Designing a minibinder for a Campylobacterales cation transporter

The target is a cation transporter from Campylobacterales, possibly just one domain of it. Its site spans helices, strands and loops, mixing hydrophobic and charged side chains.

Target sequence: MIKTEDIINIAGYFTIIAHTPGRLRVRVNPKIKNESENISIEDIENLPSKINGIKNIKINKIVASVTITYDPHVFKPQVWEDLINKQNLDEITEIINNLAKEVM

Starting binder, 75 residues: SEEIERLVEALNPDTEEDALEDKEFVRENLEEVREYRKVLGSMSDAEAAYFLLGPFFGFLFFNGGYFFFHYLLNN

Modelled complex:
């Protein structure tokens, strides 16, 4: 289970550059690496099915931008906005925890 | 400057809107762009994607998934 405080801490590293339903461009502060102490790239590679609804991820290392192509029927576009802008976080926390249960 | 022109030329944006946004960012934030290159420059695109997004997706989804898997193994 995750807490809203966890979302707030991580969301602070992201800035929305552009967002339309199904395509999100964000800039990520590379200092976010300091938050990954307990999570490795290898662990994430072992869990690709746990991120259902993500179709494509493209990165631009020059400007530290990430473009996420996703299924808007799985991830409502407003959820992405709310996460990064830190709005409606109690509802979003429930959604994320329910997605984690679907891995079961 | 020549550095900015090299950086803008190296951008490979998907759309004209992305190109405009990235070009403006490079011009206005050259020091940040230099820092990004120090951190991300030696990584592949896949490594960088996992590096930047890993804490977000891994922390939020992996912790839930890891906890459930751990629960199943211990019960």

Every structure and binding change here comes from computation, with no laboratory measurement. Mutations are always in the binder. Each mutant is built from and compared with the working design, the best so far, which is initially the starting binder.

Problem. Characterise the predicted effect of D45W, L52W, P55V and F62V on binding.

Solution. Predicted binding suffers greatly, and no reliable complex emerges. D45 had formed a salt bridge with target K61, which tryptophan cannot do. L52 had rested against target V28, where a large ring may not fit.

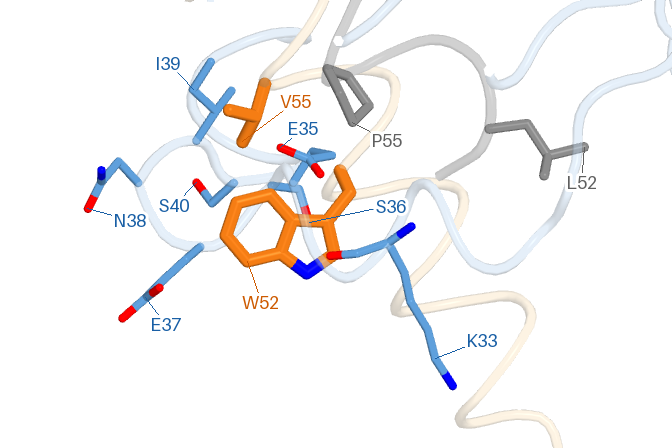
L52W and P55V overlaid on the earlier pose near target K33 and E35 to S40, with old side chains gray, new ones orange and target residues blue. In every panel, a dashed line is a polar contact in that particular model; the description keeps to bonds found in a majority of the models.

Problem. After L52V, P55N and F62M, does predicted binding go down?

Solution. Yes, it goes down. The binder shifts, and N55 hydrogen-bonds to the target's S36 backbone. However, M62 only grazes target D43 and loses phenylalanine's hydrophobic contact with target L47.

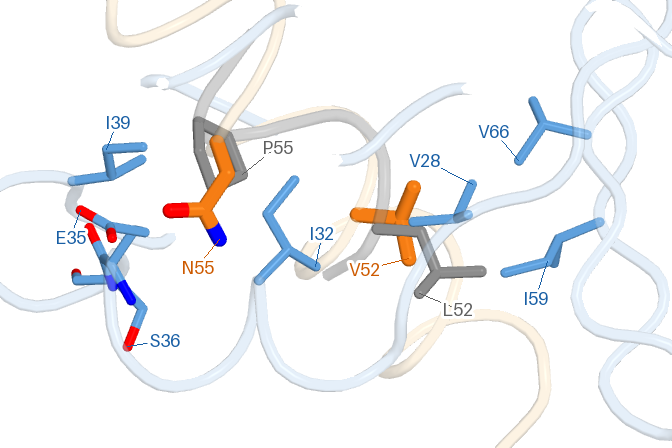
P55N and L52V beside target V28, I32, S36 and I59.

Problem. Is the D18P, E21P, L52H, F59L mutant expected to lose affinity?

Solution. Yes, much predicted affinity is lost, and placement becomes uncertain. The prolines remove helix 2 salt bridges to target R23 and R25 and probably distort that helix.

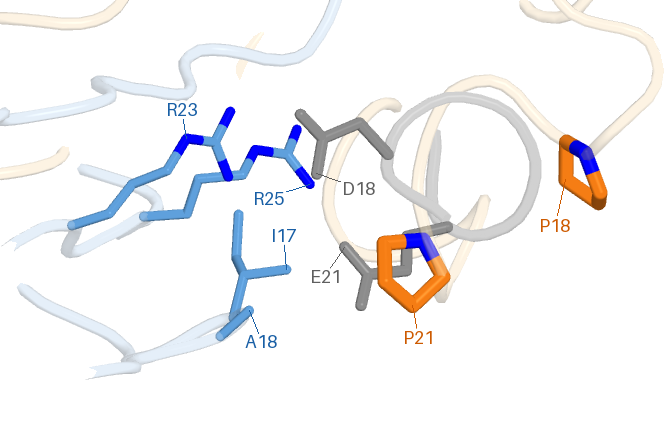
E21P and D18P overlaid on the earlier pose near target I17, R23 and R25.

Problem. How do E21T, L53I and F68L affect the computed favourability of binding?

Solution. It is essentially unaffected. T21 gives up the salt bridge to target R25, which thus seems dispensable. I53 stays among hydrophobic residues, trading target F14 for I44. Position 68 has no lasting contact either way.

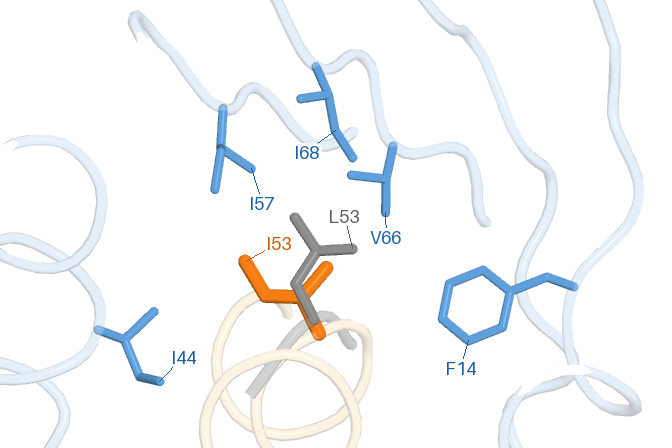
L53I among target F14, I44, I57 and V66.

Problem. Evaluate L11V, D45W, A48L and F62M: better, worse or equivalent?

Solution. A worse binder is predicted, without a dependable pose. Valine shortens the side chain that met target I62. Near target K61, D45W removes the countercharge and A48L may add crowding.

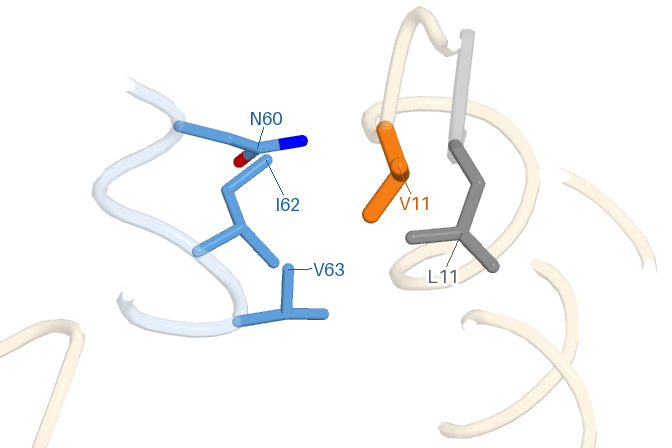
L11V near target N60, I62 and V63.

Problem. Is the D22L, V33W, L53I, F59K mutant predicted to bind more tightly?

Solution. No, less tightly in the model. K59 pairs with target E37 and W33 hydrogen-bonds to the target's I62 backbone. But L22 cannot pair with target R25, and the shifted binder loses D14's salt bridges to target R23 and K58.

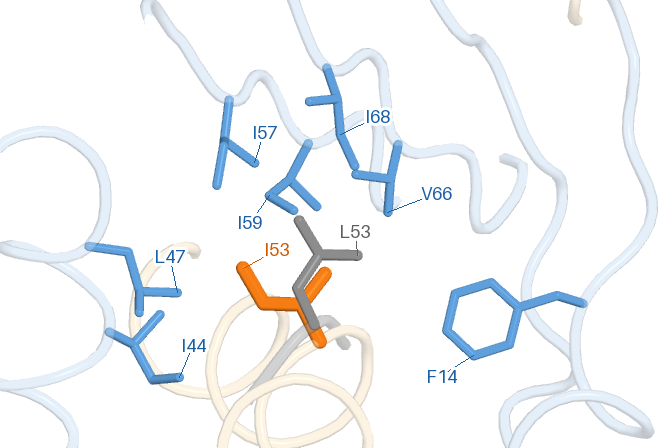
L53I surrounded by target I44, I57, I59 and V66.

Problem. Characterise the modelled effect of N12Q, F25V, F56R and F68H.

Solution. Modelled binding suffers, and the pose moves. F56 had nestled among target I10, F14, W80 and L83, whereas arginine leaves this greasy pocket, presumably because burying charge is costly. V25 also loses target R27, and Q12 the hydrogen bond to target K58.

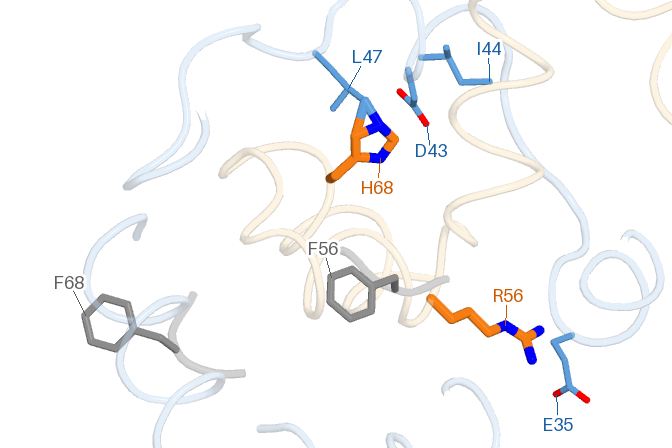
F56R and F68H near target E35, D43, I44 and L47, with the old binder overlaid on the new pose.

Problem. With F59L, F62P and L72E, does predicted binding go down?

Solution. No, it goes up, and this mutant becomes the working design. L59 adds target I2 and I7 to its contacts with D6 and I10, suggesting that leucine fits this nonpolar patch well. P62 moves from target D43 and L47 to A100, while E72 makes no lasting contact. No single mutation can take the credit.

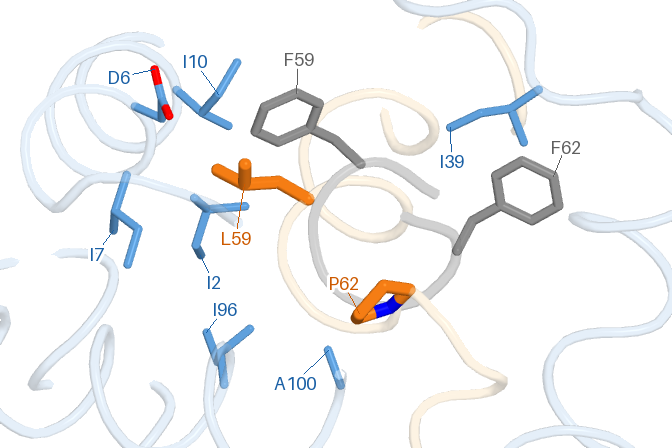
F59L and F62P near target I2, D6, I7, I10 and A100.

Problem. Is the V26W, Y36H, L52A, F69N mutant expected to lose affinity?

Solution. Yes, the predicted loss is large, and no trustworthy pose remains. Y36 had covered target R27, P30, V63 and A64, while L52 met target V28 and F69 target I51. Smaller or more polar replacements probably bury less of this surface.

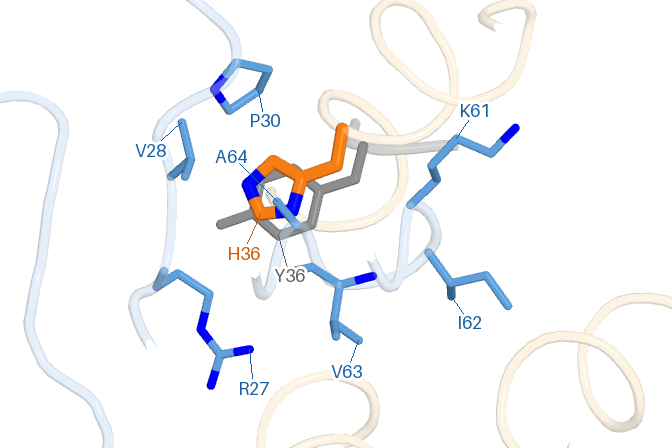
Y36H near target R27, P30, V63 and A64.

Problem. How do A10V, D18Y, F25D and F57L affect the computed favourability of binding?

Solution. It drops sharply, leaving the pose unresolved. Y18 cannot replace the salt bridges to target R23 and R25. F25D puts charge beside target V63, and F57L removes a ring from among target L47, I57 and W80.

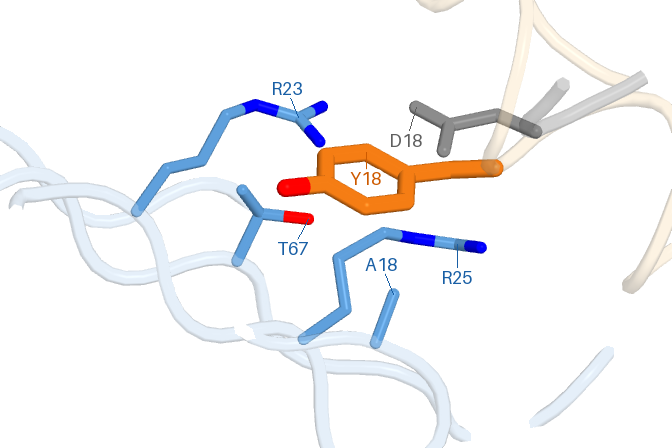
D18Y overlaid on the earlier pose near target R23 and R25.

Problem. Evaluate N63L, Y66L and E72W: better, worse or equivalent?

Solution. The prediction is a worse binder. W72 reaches target I57, but L63 loses asparagine's contacts with target V103 and M104. Position 66 merely swaps glancing contacts, and the cause remains unclear.

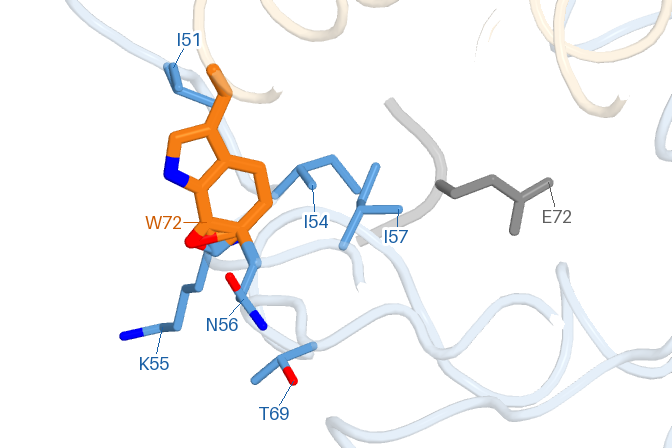
E72W near target I51, I54 and I57, with the old binder overlaid on the new pose.

Problem. Is the Y36W, L40Q, F69W mutant predicted to bind more tightly?

Solution. No, far less tightly in the model. W36 and Q40 hydrogen-bond to the target's K61 backbone, but W36 loses target R27 and V63, and Q40 loses target A64. W69 keeps target I51. Hydrogen bonds apparently do not repay the lost packing.

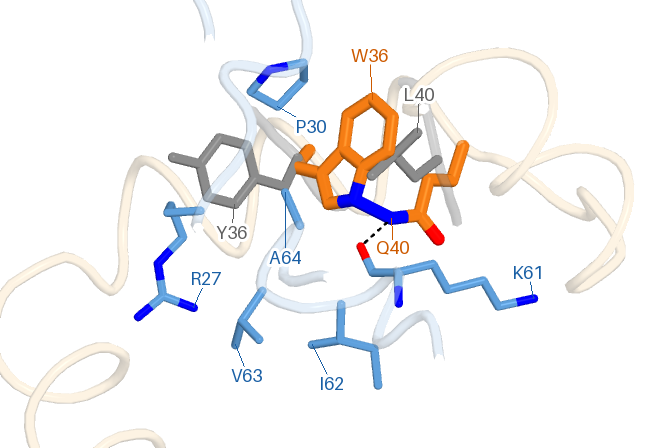
Y36W and L40Q around target R27, P30, K61, V63 and A64.

Problem. Characterise the predicted effect of D14G, F25N, M43Q and N75S.

Solution. Predicted binding suffers badly, with no credible placement. Glycine erases D14's salt bridges to target R23 and K58, and N25 lacks the ring that lay against target R27 and V63.

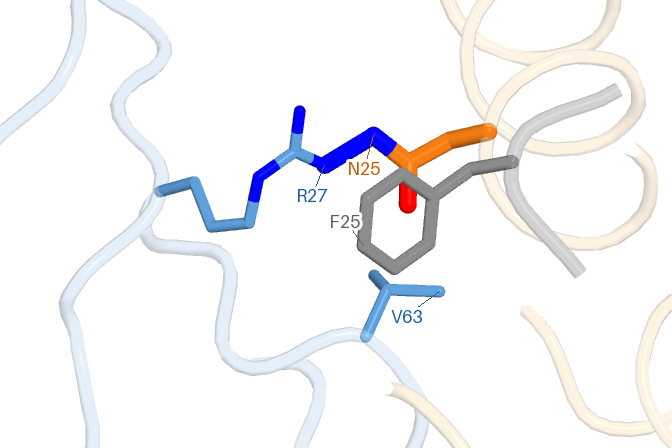
F25N beside target R27 and V63.

Problem. After L11I, V33I and N63W, does predicted binding go down?

Solution. Yes, it falls. I33 gains contact with target I62 and V63, and W63 moves to target L99. But I11 only brushes target I62 and loses the backbone hydrogen bond to target N60. Like valine earlier, isoleucine branches near the backbone, which may fit poorly here.

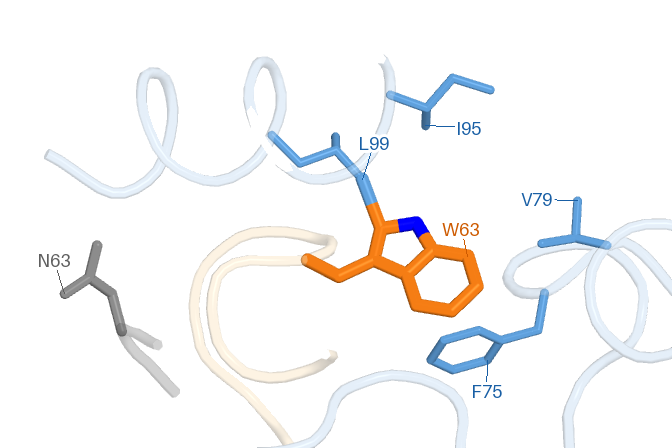
N63W near target I95 and L99, with the old binder overlaid on the new pose.

Problem. Is the L53A, F57Y, F68M, L73I mutant expected to lose affinity?

Solution. No, predicted affinity is roughly preserved. A53 loses most of leucine's packing, but in a shifted pose Y57 meets target I51 and I57, and I73 reaches target I59 and K61, perhaps compensating.

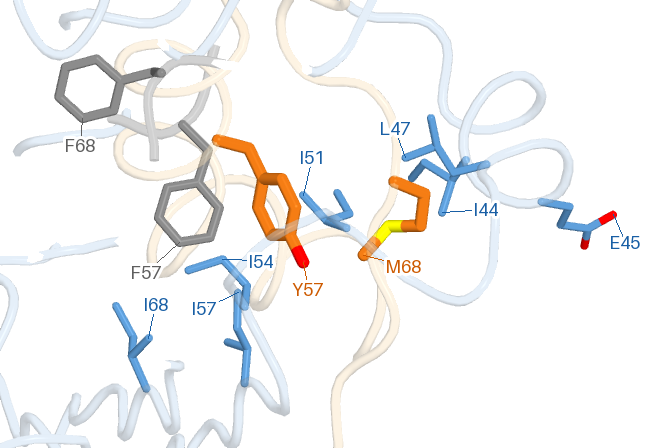
F57Y and F68M near target I44, L47, I51 and I57.

Problem. How do L7D, E47R, L60A and F67Y affect the computed favourability of binding?

Solution. It goes down, and the binder shifts. A60 no longer reaches target L83, and D7 sets a charge against hydrophobic target I62. Positions 47 and 67 make little or no contact either way.

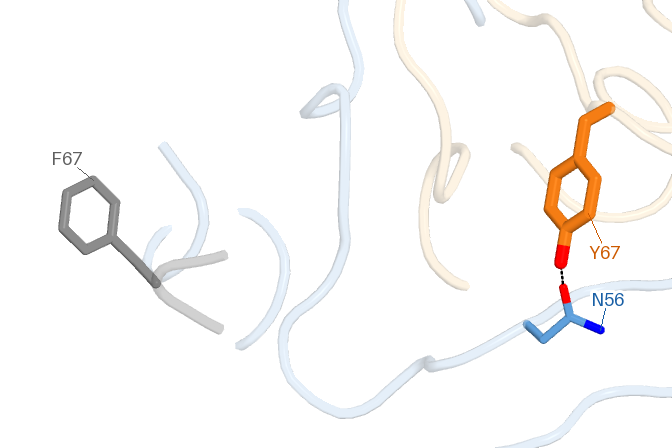
F67Y near target N56, with the old binder overlaid on the new pose.

Problem. Evaluate F51V, N63D, F67L and E72L: better, worse or equivalent?

Solution. A better binder is predicted, and it becomes the working design. In helix 5, L67 now meets target L99 and V103, and L72 meets target F75, plausibly extending the hydrophobic interface. V51 keeps target K33. D63 gives up target V103 and M104, so asparagine's contacts appear nonessential.

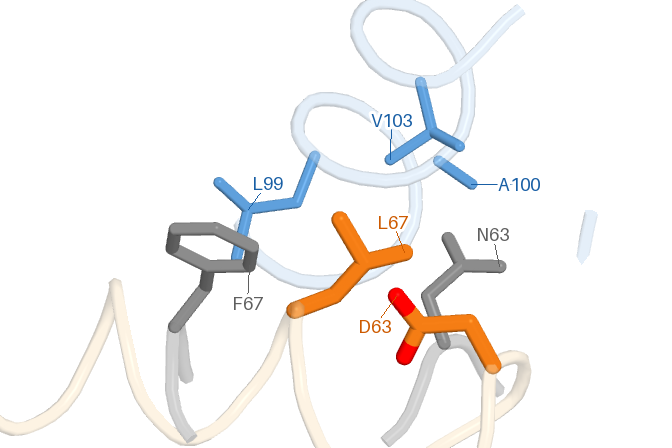
F67L and N63D near target L99, A100 and V103, with the old binder overlaid on the new pose.

Problem. Is the K23A, E24R, K38R, G65S mutant predicted to bind more tightly?

Solution. Yes, more tightly in the model, so it becomes the working design. Only S65 contacts the target, faintly, at V103. Binder Y50 gains a hydrogen bond to target E37, but the mutated residues' own contacts do not explain the gain.

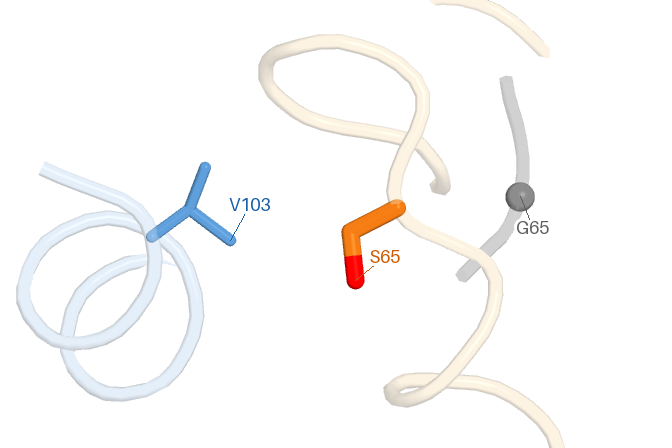
G65S near target V103, with the old binder overlaid on the new pose.

Problem. Characterise the modelled effect of L7F, L60A, H70K and L72V.

Solution. Modelled binding suffers. F7 meets target I62, K70 reaches target V103, and V72 moves from target V79 to I51, N52 and F75. Yet A60 again loses target L83, and Y50's hydrogen bond to target E37 disappears.

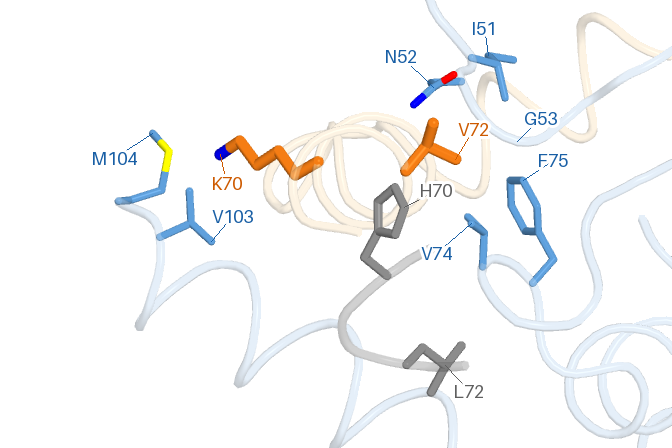
L72V and H70K near target I51, N52, F75 and V103, with the old binder overlaid on the new pose.

The best design overall carries F51V, F59L, F62P, N63D, F67L and L72 (restored after a spell as glutamate), together with K23A, E24R, K38R and G65S. Its interface is modelled with confidence, and its predicted binding is far better than the starting binder's.

Final sequence: SEEIERLVEALNPDTEEDALEDARFVRENLEEVREYRRVLGSMSDAEAAYVLLGPFFGLLFPDGSYLFFHYLLNN

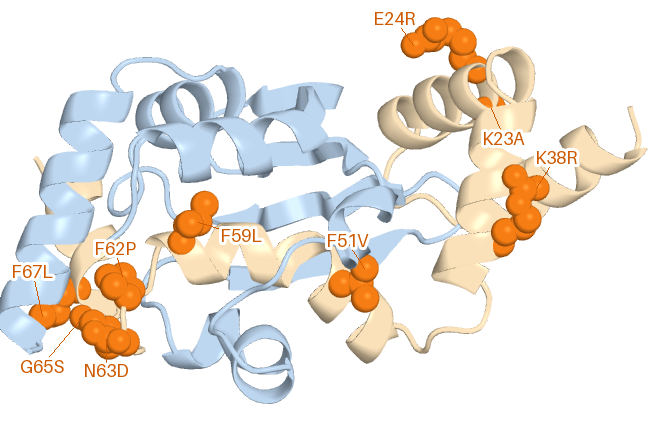
The final complex, with the target pale blue, the binder pale orange and side chains that differ from the start as orange spheres.

Because mutations came in groups, preferences at single positions are inferences. The predictions favour a hydrophobic core on binder helix 4: leucine at 52 against target V28, phenylalanine at 56 among target I10, F14, W80 and L83, an aromatic ring at 57, and leucines at 59 and 60 reaching target I7 and L83. Helix 5 extends this surface, with L67 against target L99, F69 against I51 and L72 against V79.

Around target P30 and I62 to A64, the predictions favour binder L11, F25, Y36 and L40. Acidic side chains at binder positions 14, 18, 22 and 45 complement target R23, R25, K58 and K61, while positions 21 and 53 appear more forgiving. Avoid removing those complementary charges, putting prolines in helix 2, introducing charge at 56, shrinking 25, 52 or 60, and trading hydrophobic packing for isolated hydrogen bonds.